# Refining a nanobody against tetratricopeptide repeat protein 19

The target is mitochondrial tetratricopeptide repeat protein 19 from Eupercaria, possibly a single domain: MSDLATVLDLRGLHAEALALVRRAVDLSRSAGHPDQHVLLGNMAGILLHTGRLEDSVRFYLEALGLARQAGDQEAVDQIHLGLQEVKKRDQERKEKEEAAQK

The starting nanobody, numbered sequentially along its chain, is: DVQLVESGGGLVQAGGSLRVSCAASGRTSSLYNMGWFRQAPGKEREFVAAIILSADTTYYADSVKGRFTISRDSAKNTVYLQMNSLKPEDTAVYYCAASRFEPLYTDPDPETYYYWGQGTQVTVSS

All structures and binding outcomes here are computed predictions, with no experiment behind them.

## Mutant 1

Is predicted binding better after p.Glu102Leu, or not? Better, yes, and this becomes the working design.

In the binder's CDR3 loop, Glu102 touches and hydrogen-bonds to target His49. Leucine gives that up to rest against target Asn42 and Ile46, keeping the backbone hydrogen bond to Asn42. A nonpolar side chain probably suits Ile46 better. The binder also shifts, bringing its Tyr32 onto target Leu20 and its Ala55 onto target Ala15.

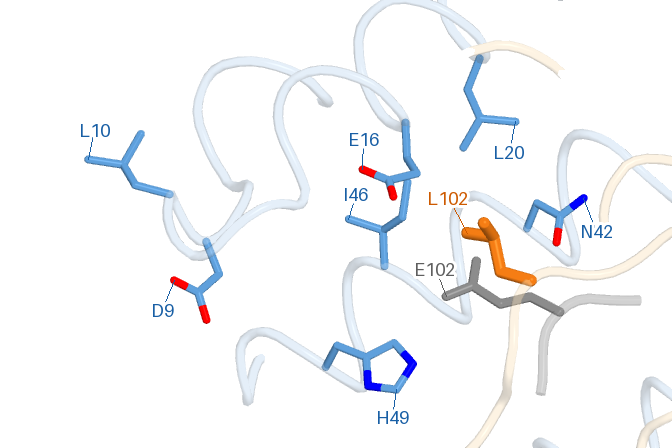
The p.Glu102Leu replacement, old side chain gray and new orange, with target Asn42, Ile46 and His49 in blue. In every panel, a dashed line is a polar contact in that particular model; some don't hold up in repeat predictions, and the text doesn't count them.

## Mutant 2

In which direction do p.Thr57Asp and p.Thr106Ser together shift affinity? Neither; predicted affinity is about unchanged, so the working design stays.

In CDR2, Thr57 only grazes target Gly12, Ala15 and Glu16, and aspartate makes no lasting contact. In CDR3, neither residue at 106 engages the target steadily.

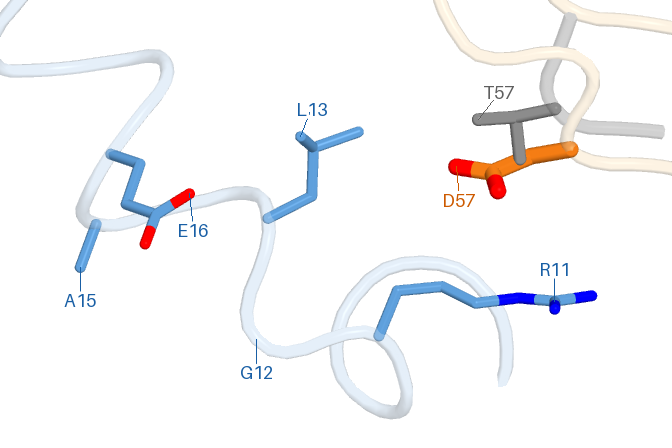
The p.Thr57Asp replacement with target Gly12, Ala15 and Glu16.

## Mutant 3

Is the mutant with p.Phe101His and p.Thr112Ile better, worse or the same as the working design? Far worse in the prediction, and both replacements are dropped.

In CDR3, Phe101 nestles among target Val38, Gly41, Ala75, Gln78 and Ile79, while binder Thr112 merely brushes target Gln78 and Leu81. The mutant cannot be placed reliably on the target. Polar histidine in a largely nonpolar pocket is a plausible cause, but this pair cannot separate the two effects.

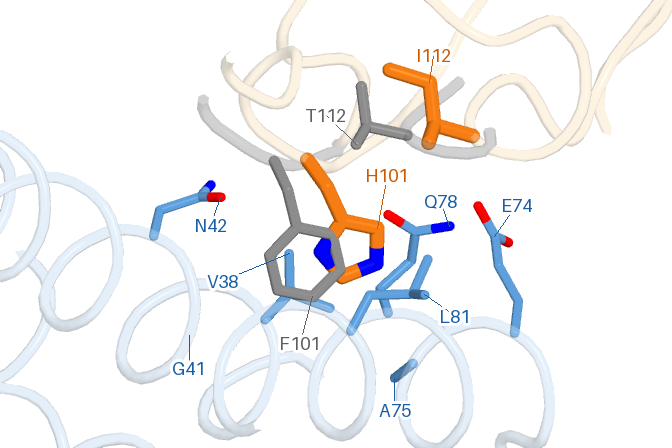
The p.Phe101His and p.Thr112Ile replacements with target Val38, Ala75, Gln78 and Leu81.

## Mutant 4

How would you describe the impact of p.Tyr59Phe on predicted binding? Negligible, most likely, so tyrosine stays.

Removing this CDR2 hydroxyl removes a hydrogen bond to target Glu16, and phenylalanine finds no steady partner. Elsewhere, binder Tyr105 gains a hydrogen bond to target Glu85, which may compensate.

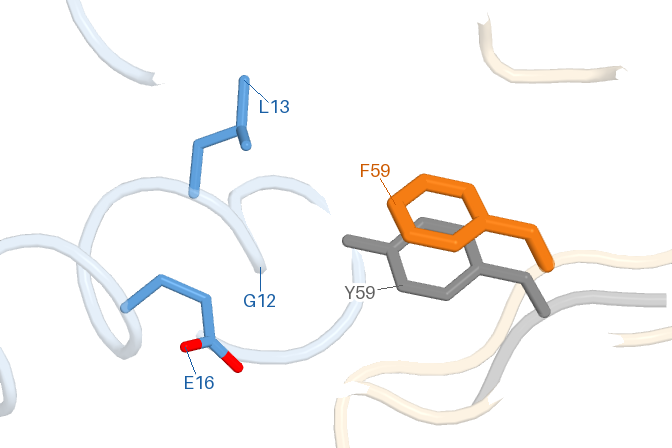
The p.Tyr59Phe replacement with target Gly12, Leu13 and Glu16.

## Mutant 5

Is predicted binding better after p.Phe101Tyr, or not? No, it is worse, and phenylalanine stays.

Tyrosine still meets target Val38, Gly41 and Gln78 but loses Ala75 and Ile79. Its hydroxyl adds length and polarity, which probably keep the ring from settling against those nonpolar residues.

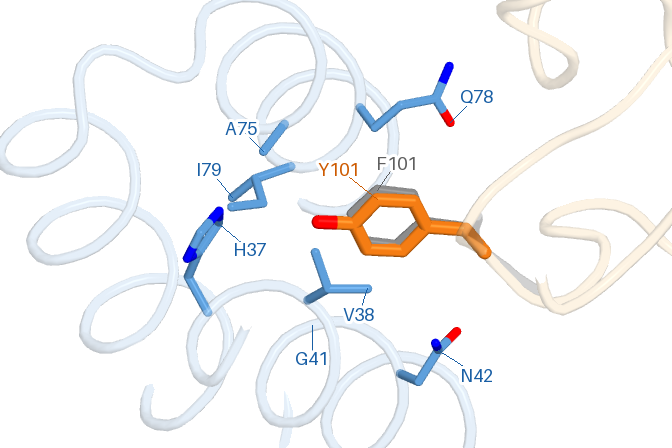
The p.Phe101Tyr replacement with target Val38, Ala75, Gln78 and Ile79.

## Mutant 6

Which way do p.Tyr32Lys and p.Tyr105Ala together move affinity? Upward; predicted affinity rises, and both join the working design.

In CDR1, Tyr32 leans on target Leu20 and hydrogen-bonds to the backbone of target Glu16, whereas lysine just skims target Asn42. In CDR3, Tyr105 lies against target Glu85, whereas alanine scarcely reaches target His49. Contacts are mostly lost, so they do not explain the gain, and neither replacement can be credited alone.

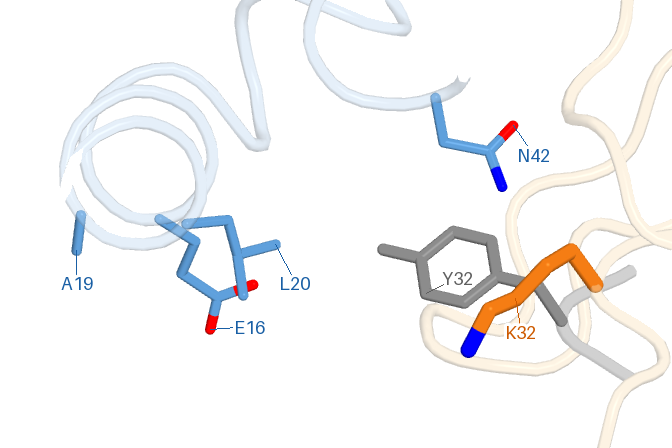
The p.Tyr32Lys replacement with target Glu16, Leu20 and Asn42.

## Mutant 7

Is the p.Leu104Ala mutant better, worse or the same as the working design? Far worse, as modelled, so leucine stays.

In CDR3, Leu104 covers target Leu81 and Gly82 while its backbone hydrogen-bonds to target His49 and Arg89. Alanine keeps only the His49 bond. The binder moves, and its Leu102 loses target Ile46. A methyl group seems too short to anchor the loop on this nonpolar patch.

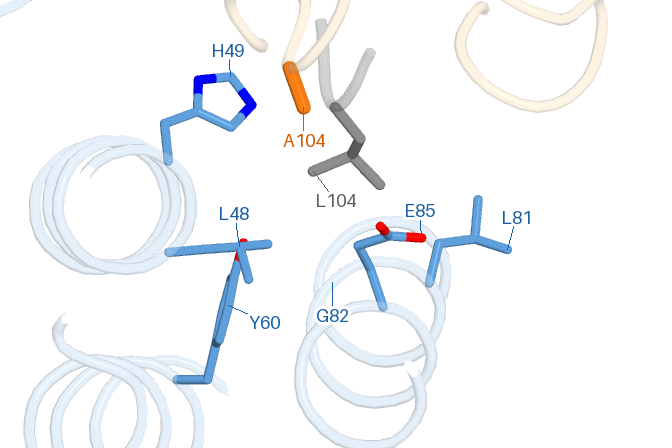
The p.Leu104Ala replacement with target His49, Leu81 and Gly82.

## Mutant 8

What impact does p.Tyr114Gly have on predicted binding? Positive, most likely, and it enters the working design.

In CDR3, Tyr114 rests against target Glu74, which glycine hardly touches. Binder Phe101 regains contact with target Gly41, while binder Leu104 loses its backbone bond to target His49. Removing the bulky ring may let the loop settle more favorably.

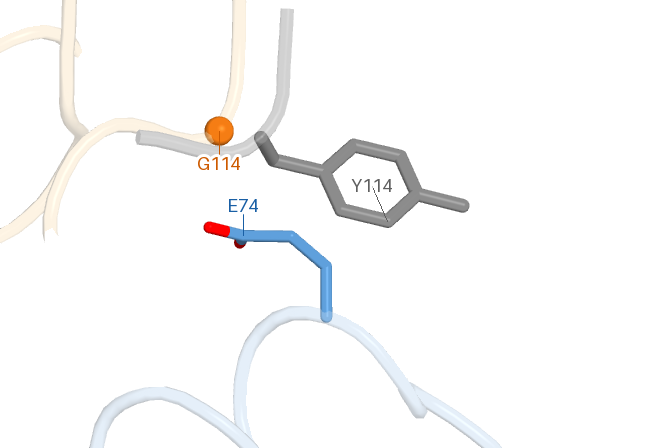
The p.Tyr114Gly replacement with target Glu74.

## Mutant 9

Is predicted binding better after p.Ile52Val, or not? Not better; it is about unchanged, and isoleucine stays.

In CDR2, Ile52 has no steady partner, while valine meets target Leu13. Binder Tyr59 gains target Leu10, but binder Leu104 loses target Leu81, so the changes may cancel.

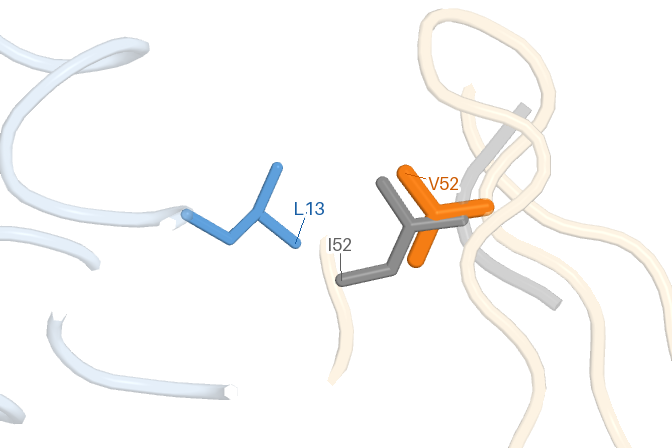
The p.Ile52Val replacement with target Leu13.

## Mutant 10

In which direction does p.Thr106Ala shift affinity? Neither; computed affinity is about level, and threonine stays.

Binder Thr106 now sits against target Leu8, whereas alanine only brushes target Thr6 and Val7. This contact with a target loop appears to contribute little.

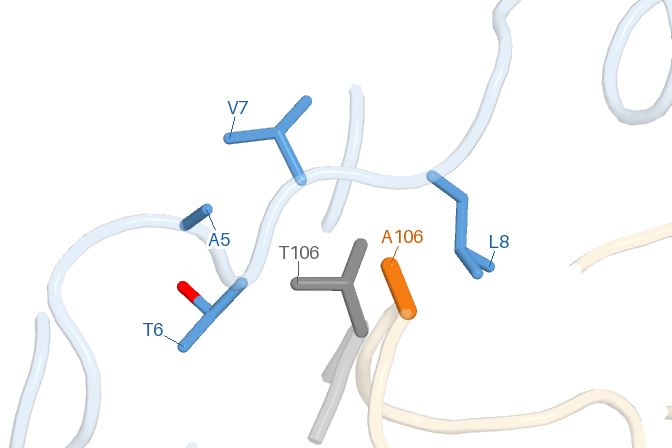
The p.Thr106Ala replacement with target Thr6, Val7 and Leu8.

## Mutant 11

Is the p.Pro103Leu mutant better, worse or the same as the working design? Worse in the prediction, so proline stays.

In CDR3, the backbone of Pro103 hydrogen-bonds to target His49. Leucine holds no steady contact, the binder repositions, and its Leu104 loses target Leu81, Gly82 and Arg89. Proline's ring restricts the backbone, which probably keeps its neighbor aimed at the target.

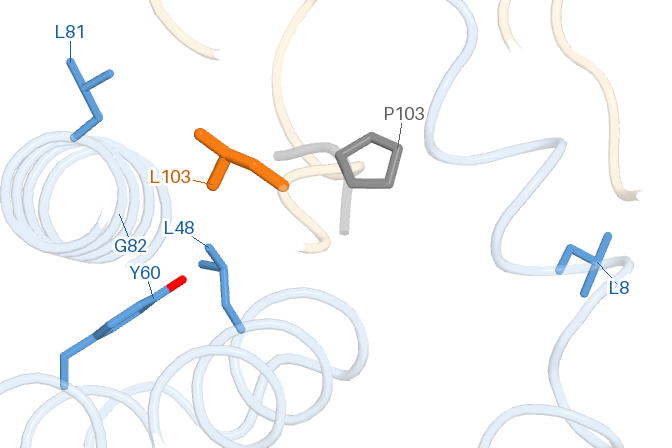
The p.Pro103Leu replacement with target Leu48, Leu81 and Gly82.

## Mutant 12

How would you describe the impact of p.Asp56Gly on predicted binding? Negligible, most likely, and it is not kept.

Neither residue at this CDR2 position contacts the target consistently, so the lost charge probably matters little to the interface.

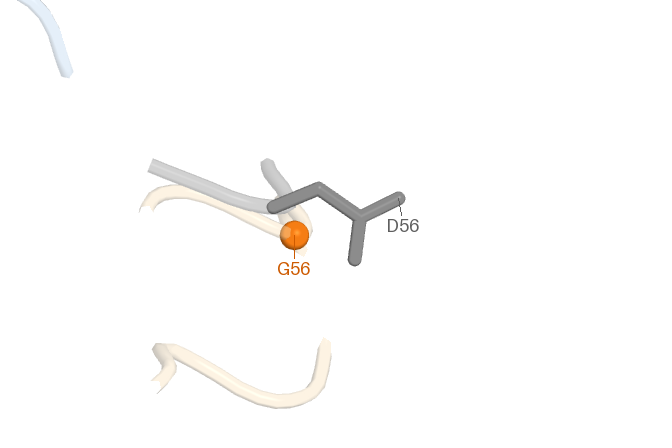
The p.Asp56Gly replacement, with no target residue near enough to draw.

## Mutant 13

Is predicted binding better after p.Leu104Asp, or not? No, it is far worse, and leucine stays.

Aspartate loses leucine's contacts with target Leu81, Gly82 and Arg89, instead touching target His49 and forming a backbone hydrogen bond to it. The binder shifts, and its Pro103 loses its own bond to that histidine. Like alanine, charged aspartate seems to lack the nonpolar bulk this patch needs.

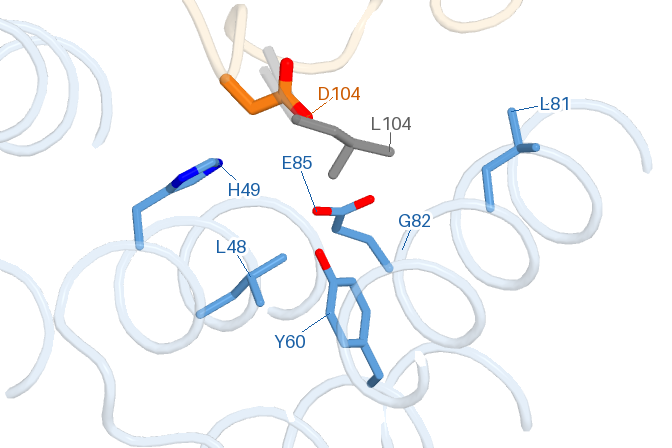
The p.Leu104Asp replacement with target His49, Leu81 and Gly82.

## Mutant 14

Which way does p.Leu102Ile move affinity? Neither way; expected affinity is about the same, and leucine stays.

Isoleucine keeps the backbone bond to target Asn42 and the contact with target Ile46, while its packing moves from target Asn42 to Gly45. Either branched, nonpolar side chain appears to fit.

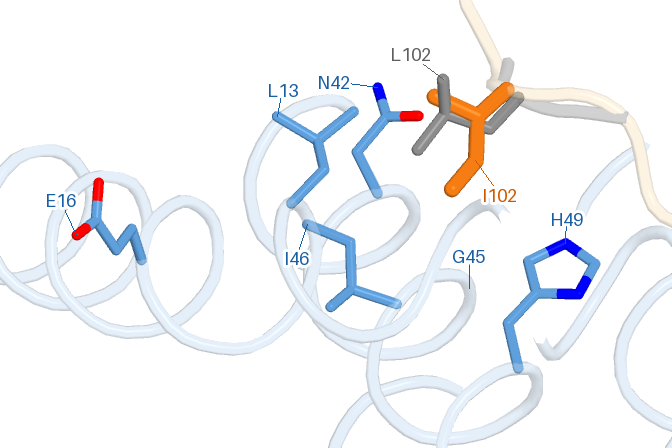
The p.Leu102Ile replacement with target Asn42, Gly45 and Ile46.

## Mutant 15

Is the mutant with p.Ile52Val and p.Pro103Leu better, worse or the same as the working design? Worse, as computed, and neither replacement is kept.

Binder position 52 has no steady contact before or after. Leucine at 103 again forfeits the bond to target His49, and binder Leu104 again loses target Leu81, Gly82 and Arg89. Since p.Ile52Val alone is neutral and p.Pro103Leu alone is worse, losing proline is the likely cause.

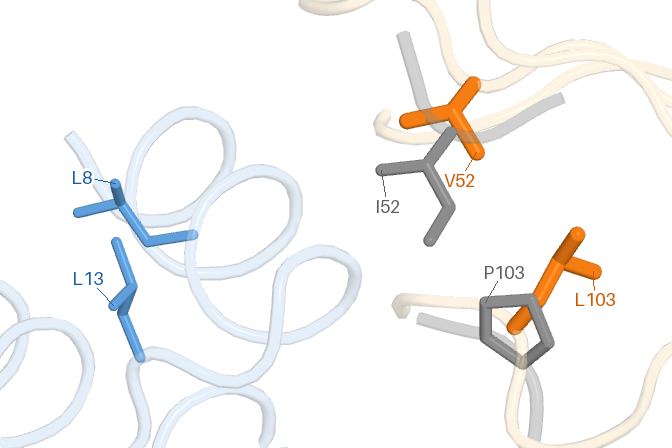
The p.Pro103Leu and p.Ile52Val replacements with target Leu8 and Leu13.

## Mutant 16

What impact does p.Thr57Ile have on predicted binding? Negligible, most likely, so threonine stays.

Binder Thr57 has no lasting contact, while isoleucine reaches target Leu8. The pairing is chemically reasonable but, like aspartate earlier, brings no gain, suggesting a peripheral position.

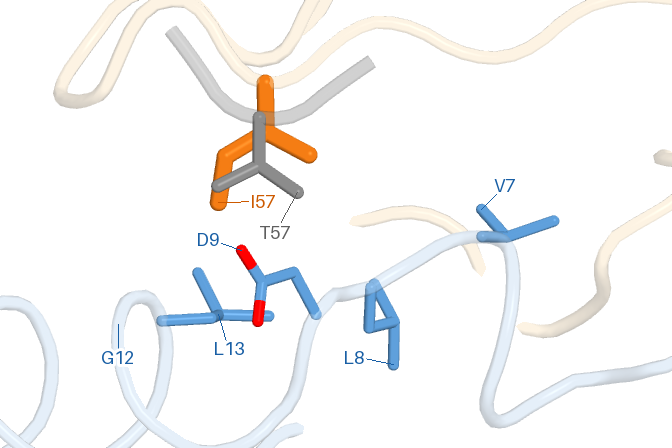
The p.Thr57Ile replacement with target Val7, Leu8 and Leu13.

## Mutant 17

Is predicted binding better after p.Phe101His alone, or not? No, it is far worse, and phenylalanine stays.

Phenylalanine fills the pocket of target Val38, Gly41, Ala75, Gln78 and Ile79, whereas histidine yields no trustworthy arrangement of the complex. This replacement is therefore enough to account for mutant 3. Together with the tyrosine result, it suggests that the pocket prefers a ring without polar groups.

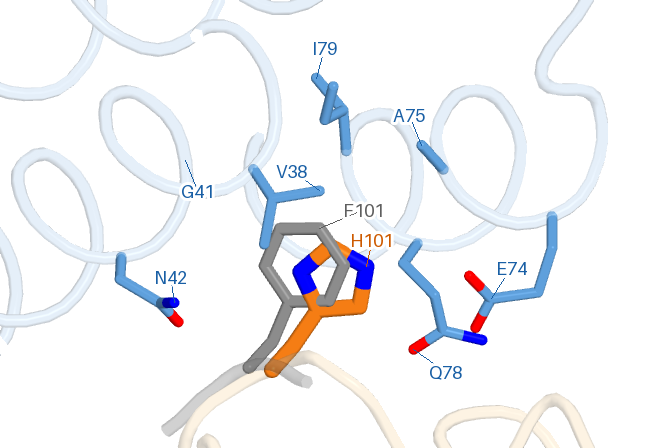
The p.Phe101His replacement with target Val38, Gly41, Ala75 and Ile79.

## The resulting design

The best design overall is mutant 8, carrying p.Tyr32Lys, p.Glu102Leu, p.Tyr105Ala and p.Tyr114Gly: DVQLVESGGGLVQAGGSLRVSCAASGRTSSLKNMGWFRQAPGKEREFVAAIILSADTTYYADSVKGRFTISRDSAKNTVYLQMNSLKPEDTAVYYCAASRFLPLATDPDPETYGYWGQGTQVTVSS

Its predicted binding is far better than the starting nanobody's, with moderate confidence in the modelled interface.

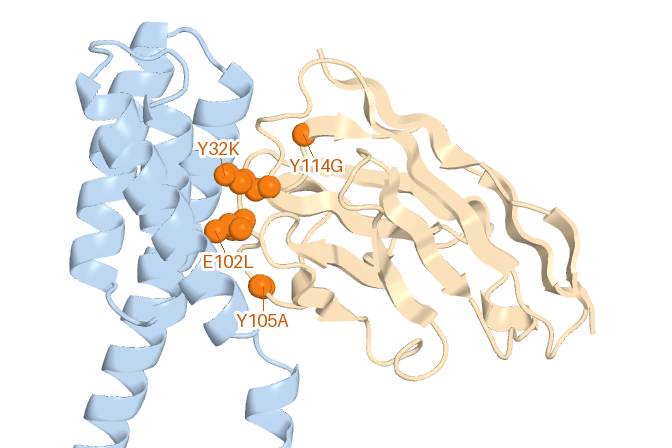
The whole final complex, target pale blue and binder pale orange, with side chains that differ from the start as orange spheres.

## What this target wants from a binder

The predictions favor an interface carried by CDR3 positions 100 to 104, lying against the target's helices. Binder Arg100, never varied, forms salt bridges with target Asp72 and Glu74. The favored side chains are phenylalanine at 101 for the pocket around target Val38 and Ile79, leucine or isoleucine at 102 beside target Ile46, proline at 103, probably for loop shape, and leucine at 104 over target Leu81 and Gly82. This stretch also makes backbone hydrogen bonds to target Asn42, His49 and Arg89.

Beyond it, the predictions favor glycine over tyrosine at binder position 114, and Lys32 with Ala105 as a pair, while the CDR2 replacements tried make little difference. They argue against polar rings at 101, glutamate at 102, trading proline for leucine at 103, and a small or acidic residue at 104.